Scientist: The target is an Immunity protein 35 domain-containing protein from Bacteroidota. Its site mixes charged groups, which are costly to take out of water, with greasy side chains that favor burial. How does an antibody Fv accommodate both?

The target sequence is: MNKEELKQKLVELNIKSEFYSLDGESLPDRIVMSQNYDKWDVFYFDERGNRDGEKIFSSESVACNYVYDLLMRQKEIEKKYN

The starting Fv is: VH: QVQLQESGPGLVKPSETLSLTCTVSGFSISNSIKHWVRQAPGKGLEWLGVIYPSGDAQYNTPFTSRLTISVDTSKNQFSLKLSSVTAADTAVYYCARLSLIGTYHWGQGTLVTVSS VL: EIVLTQSPDFQSVTPKEKVTITCRASQSVDGDLHWYQQKPDQSPKLLIKHATELISGIPSRFSGSGSGTDFTLTINSLEAEDAATYYCQQDYTGPLTFGQGTKLEIK

This is the structural model for those sequences.
């Protein structure tokens, strides 16, 4: 999926917009996706300003799927404990 | 820098309710998975329970009848109440949260002693 | 409930040596196994998440390996400051459980 499809999917699933930044803006406590030329950088920007779990992709589709999986993980954790 | 801070009485009488609050700074707690864990003096770590962003809570089996975990989003706090305490509930109590990338962050811990 | 069994319970070690600590789960936890360091009078400090992912700010001498039921924490060249108790923890299923701990002391 591309970035616009990802954004639409996250809205349809009621994922809070505070959980992510798809335009590269590094806001605290979010999954950030940043494009640099033909690379997509994905990381969590923590409350201390550190990048955690940083990965670099050469495909927008792979990067977007990775972001989707990260944001769905919270719901999956709750299902496993229930 | 401390992002989670436990607070509450350090001494609680037997049969009473232990009440602790975790105050969080630097982000909203409503979106995190929030845990309470304790450690009796000289012992290992014991998970007490969790409260999810949905507001649902889940408690470890020994505590299901005595434990309540709640959230106050307006104060950016979540709380633990453990009723009918005994000396066996003497421990350091930790709050913790799980971030969106799966990293656990812990408070400093607060000692609660149950004694007459 | 998933029981995590650590080995050894205690080890006295010399600086600069390689140290390995094992954690065995009573059933598969896939990769949902985490390692903590705890020094006296301190909260647990996360070292490794998801079996192998080193936490930002943790020295590279720490590494984790394994999946399923058998996991290892390795300290490649022990420093004196690494004297502590180490715990494994799983969050694959509830209740969340911890290993009994491994205490490392400096000779």

Colleague: Every structure and binding outcome here is predicted, not measured. Numbering is sequential along each chain, with VH and VL marking the binder. At the start, VH CDR-H3 lies against target Y44 and its neighbors, while VH CDR-H2 and VL CDR-L3 meet around target Y81. Each variant is compared with the incumbent, the best design so far.

Scientist: Do VH F27H and S54H together hurt binding?

Colleague: Yes, they are predicted to. In the incumbent, VH F27 rests against target D29 and E47, and VH S54 hydrogen-bonds to target E78. The variant cannot be placed reliably, so the histidines' contacts are unknown and neither can be singled out.

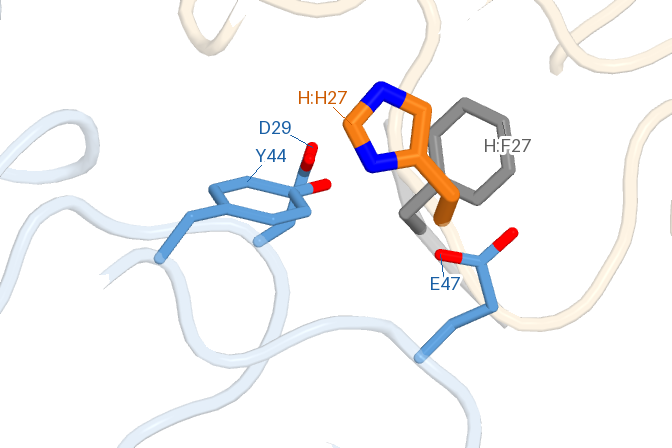
VH F27H is overlaid on the earlier pose near target D29, Y44 and E47, with the old side chain gray, the new one orange and target residues blue. Only one of the repeated predictions is pictured each time, with dashes for its possible hydrogen bonds; only those that persist from model to model count as bonds in the text.

Scientist: How should VH Q58Y with VL D91Y rank?

Colleague: Below the incumbent in predicted binding. VH Q58 and the backbone of VL D91 both hydrogen-bond to target Y81. Two added rings might crowd that area, but the variant's placement is too uncertain to tell.

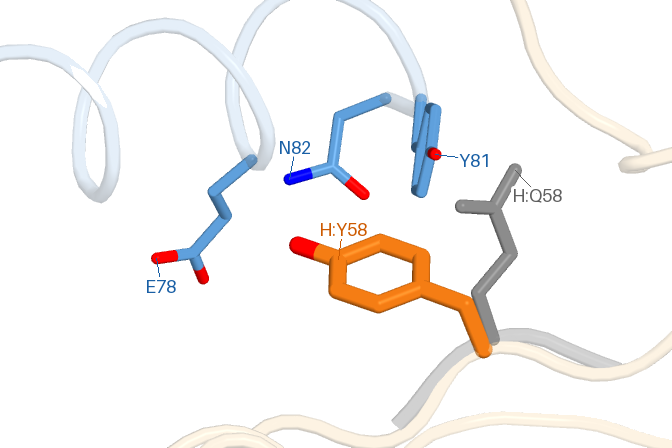
VH Q58Y is overlaid on the earlier pose near target E78, Y81 and N82.

Scientist: Is VH Y104L an upgrade or a downgrade?

Colleague: A predicted upgrade, and it is carried forward. This CDR-H3 tyrosine only grazes target Y81, and leucine makes no lasting contact. The binder shifts, bringing VH V2 to target P28 and E47 while VH I33 leaves target I77. Any benefit seems indirect.

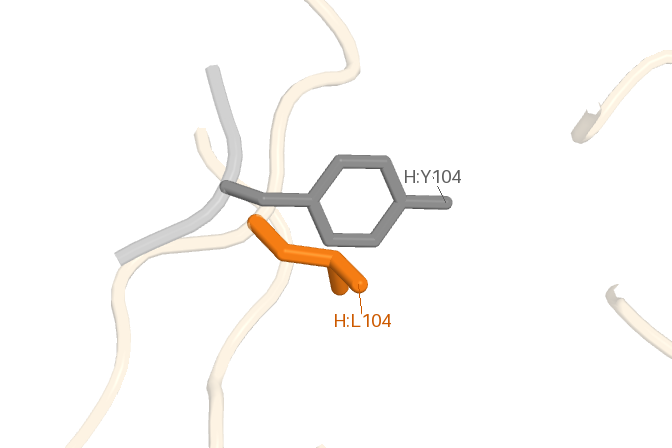
VH Y104L is shown with the old binder overlaid on the new pose and no target residue close enough to draw.

Scientist: Does combining VH Y52F and Q58Y hurt?

Colleague: No, it helps predicted binding, and both CDR-H2 substitutions stay. VH Y52 touches target Y81 and hydrogen-bonds to its backbone; phenylalanine gives up that bond but covers target I77, E78 and Y81. VH Q58 has no stable contact in this incumbent, whereas tyrosine hydrogen-bonds to target E78 and lies against Y81 and N82 as the binder shifts again. Broader aromatic packing may explain the pair's gain. Evidently VH Q58Y is not harmful in every setting.

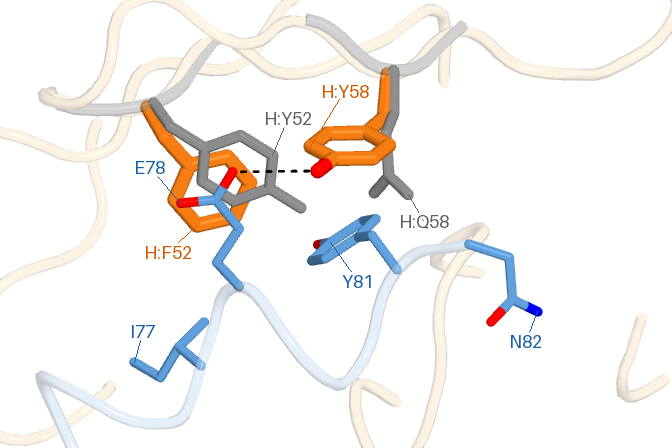
VH Y52F and Q58Y appear beside target I77, E78, Y81 and N82, with the old binder overlaid on the new pose.

Scientist: Where does VH F27K rank?

Colleague: About level in the predictions, so the incumbent stays. The CDR-H1 ring contacts target D29 and E47. Lysine still touches D29, forms a salt bridge with target E18 and hydrogen-bonds to the backbone of target P28. Losses elsewhere, including the bond from VH S54 to target E78, may offset those gains.

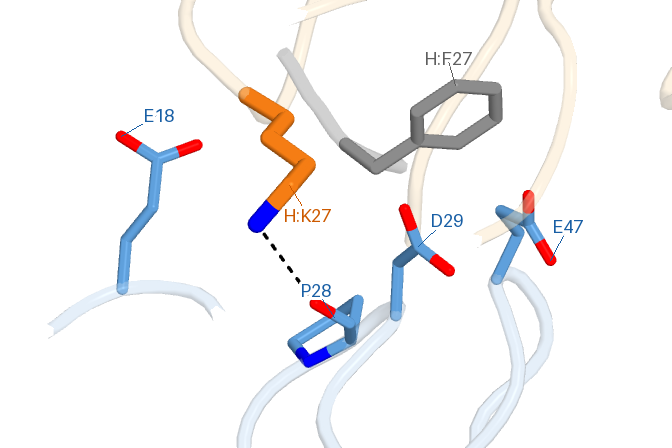
VH F27K is shown with target E18, P28, D29 and E47.

Scientist: Is VH N31L with L100F a step up or down?

Colleague: A predicted step down. At VH 31, leucine keeps contact with target F19 but loses asparagine's hydrogen bond to target K16. VH L100 nestles among target F19, R30, I31, Y44 and Q74; phenylalanine leaves F19 and R30 and reaches L70 and L71. The ring may fit less well, though either substitution could be responsible.

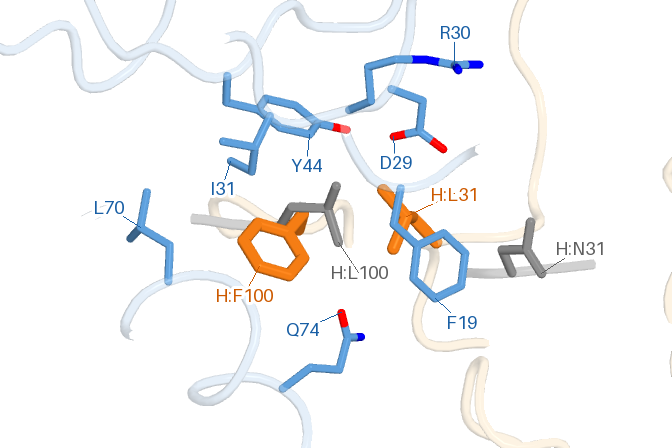
VH L100F and N31L are shown with target F19, D29, R30, I31, Y44, L70 and Q74.

Scientist: Do VH N31T and I101V hurt?

Colleague: Yes, modelled binding weakens. Threonine also loses the bond to target K16. Valine retains isoleucine's contacts with target Y44 and D52 and adds G53. Meanwhile, target E47 loses its salt bridge to VH R97 and its hydrogen bond to VH H105, so the cost may lie away from the substitutions.

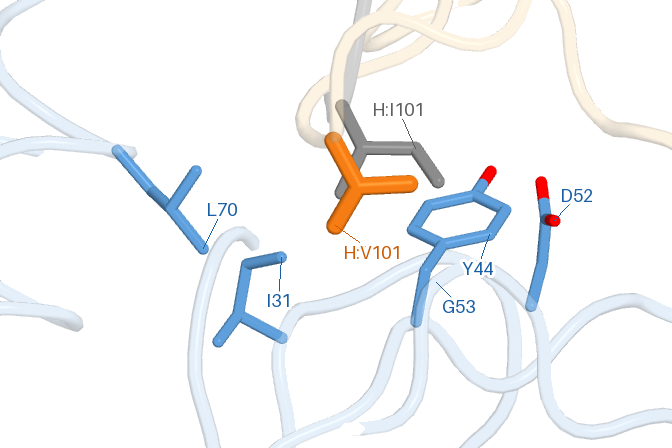
VH I101V is shown with target I31, Y44, D52, G53 and L70.

Scientist: How does VH S99T with VL G31D rank?

Colleague: Far above the incumbent in predicted binding, and both are kept. Serine and threonine alike lean on target Y44, while VL 31, in CDR-L1, has no persistent contact either way. VH H105 gains contact with target D46. Branched threonine might steady CDR-H3, but the contacts don't explain so large a gain or show which substitution supplies it.

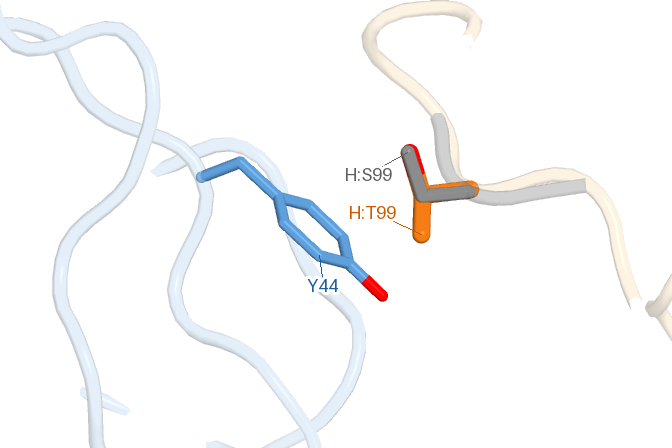
VH S99T is shown beside target Y44.

Scientist: Is VH R97M an upgrade or a downgrade?

Colleague: A large predicted downgrade. This CDR-H3 arginine forms salt bridges with target D29 and E47 and hydrogen-bonds to target Y44. Methionine holds none of these, and the binder shifts. A long neutral chain apparently cannot replace a positive, hydrogen-donating group between two acids.

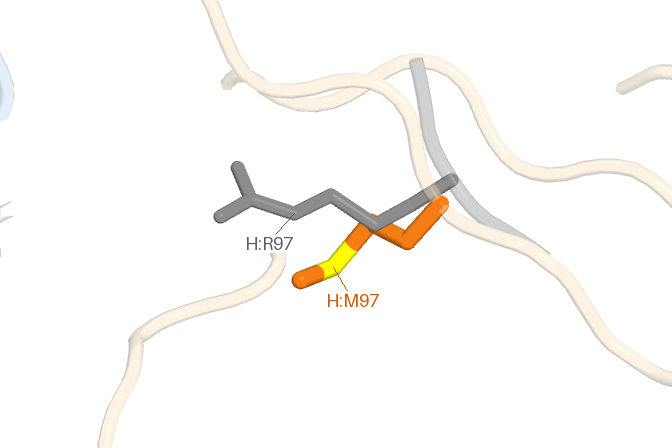
VH R97M is shown with the old binder overlaid on the new pose and no target residue close enough to draw.

Scientist: Does binding suffer with VH F52L and I101V?

Colleague: Yes, in the predictions. At VH 52, leucine keeps target E78 but loses I77 and Y81. At VH 101, valine no longer reaches target L70. Both trim nonpolar contact, a plausible cost, and target E78 also loses hydrogen bonds from VH S54 and Y58.

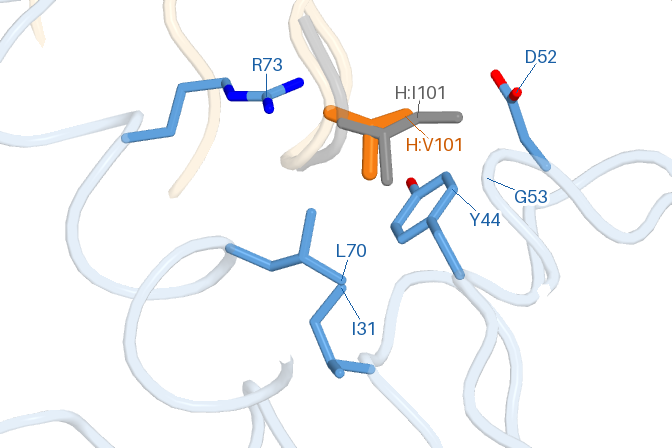
VH I101V is shown with target I31, Y44, D52, G53, L70 and R73.

Scientist: Where does VH T103Q belong?

Colleague: Roughly level in computed binding, so it is not kept. Both side chains merely brush target D52, which suggests little is at stake.

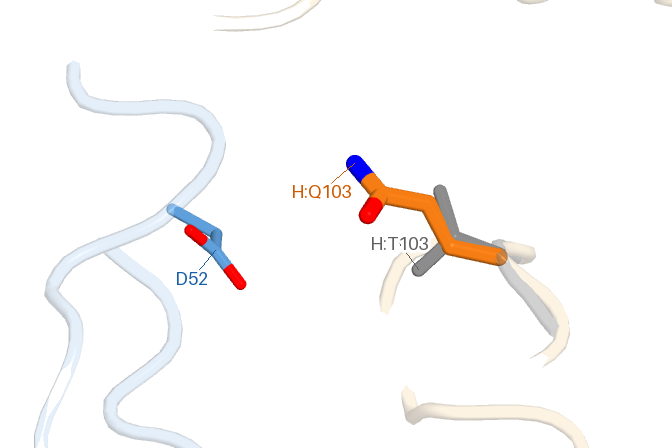
VH T103Q is shown beside target D52.

Scientist: Upgrade or downgrade for VH L100H?

Colleague: A predicted downgrade. Histidine keeps most of leucine's neighbors, trades target R30 for D29, and hydrogen-bonds through its backbone to target Q74. Burying a polar ring beside target F19, I31 and Y44 probably costs more than that bond returns.

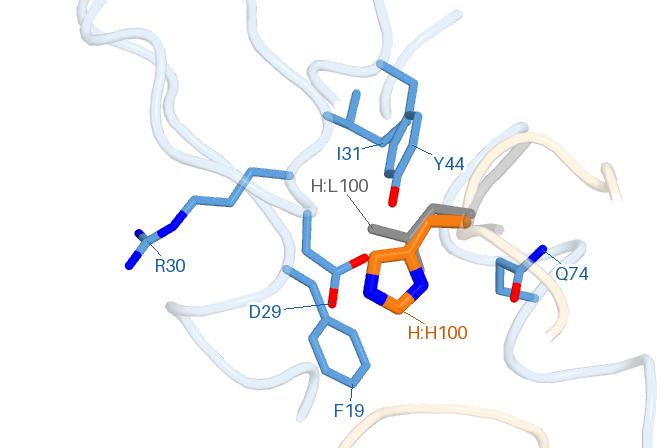
VH L100H is shown with target F19, D29, R30, I31, Y44 and Q74.

Scientist: Do VH G26L and L100A hurt?

Colleague: Yes, predicted binding falls sharply. VH G26 skims target P28 and E47, and leucine there finds no stable partner. Alanine at VH 100 touches target D29 and Y44 but abandons F19, R30, I31 and Q74. Underfilling that patch is the likely cause, although losing glycine's flexibility could contribute.

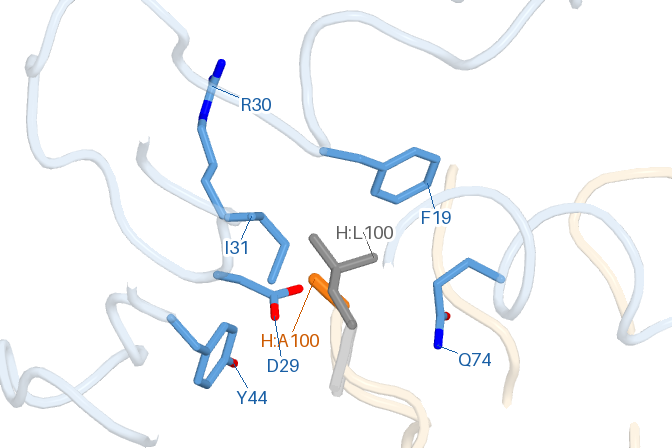
VH L100A is shown with target F19, D29, R30, I31, Y44 and Q74.

Scientist: How should VH F27Y rank?

Colleague: Below the incumbent, by prediction. Tyrosine keeps contact with target E47 but loses D29, and VH H105 loses its contact with target D46 and its hydrogen bond to E47. The added hydroxyl may be awkward to fit on a rigid ring here, whereas flexible lysine can direct its polar tip elsewhere.

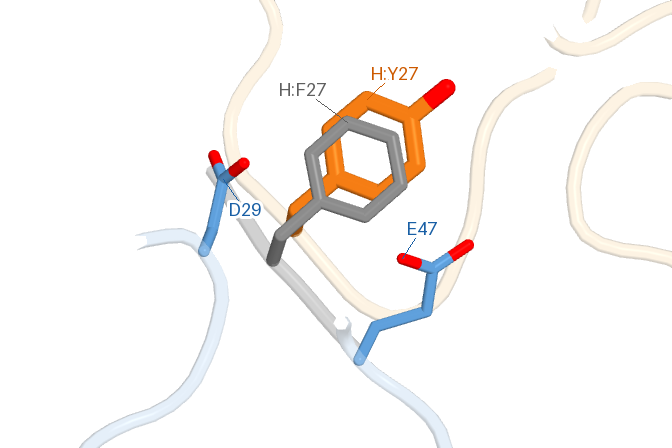
VH F27Y is shown with target D29 and E47.

Scientist: Is the reversion VH L104Y an upgrade or a downgrade?

Colleague: Neither; it is a predicted sideways move, so leucine stays. Neither residue holds a lasting target contact. VL L96 gains target Y81 while VH L98 loses target I77. Leucine's earlier advantage seems to depend on the surrounding design.

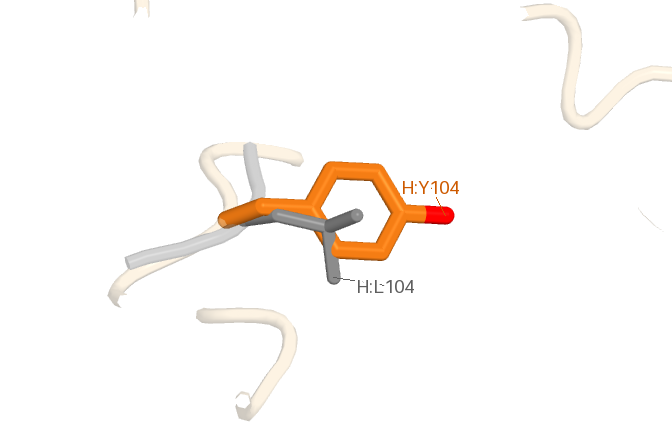
VH L104Y is shown with no target residue close enough to draw.

Scientist: Which design ranks best overall?

Colleague: The one carrying VH Y52F, Q58Y, S99T and Y104L with VL G31D. It is predicted to bind far better than the start, with a confidently modelled interface.

Its sequence is: VH: QVQLQESGPGLVKPSETLSLTCTVSGFSISNSIKHWVRQAPGKGLEWLGVIFPSGDAYYNTPFTSRLTISVDTSKNQFSLKLSSVTAADTAVYYCARLTLIGTLHWGQGTLVTVSS VL: EIVLTQSPDFQSVTPKEKVTITCRASQSVDDDLHWYQQKPDQSPKLLIKHATELISGIPSRFSGSGSGTDFTLTINSLEAEDAATYYCQQDYTGPLTFGQGTKLEIK

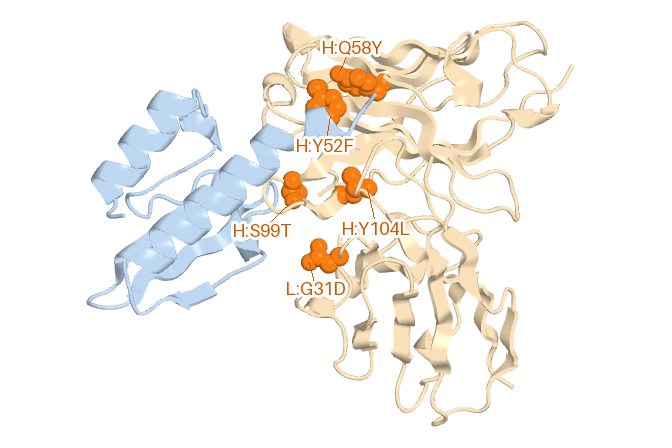
The whole final complex shows the target in pale blue, the binder in pale orange and side chains that differ from the start as orange spheres.

Scientist: So what does this target want from a binder?

Colleague: The predictions most clearly favor arginine at VH 97, between target D29 and E47, and leucine at VH 100, against target F19, I31 and Y44. Paired substitutions also support aromatic VH F52 and Y58 around target E78 and Y81, isoleucine at VH 101 reaching target L70, and hydrogen-bonding asparagine at VH 31. VH T99 and VL D31 are favored together, for reasons the contacts leave open.

They argue against a neutral replacement like methionine at VH 97, histidine at VH 100 and tyrosine at VH 27. Less certainly, because those substitutions come in pairs, they discourage enlarging or shrinking VH 100 and trimming VH 52 or 101.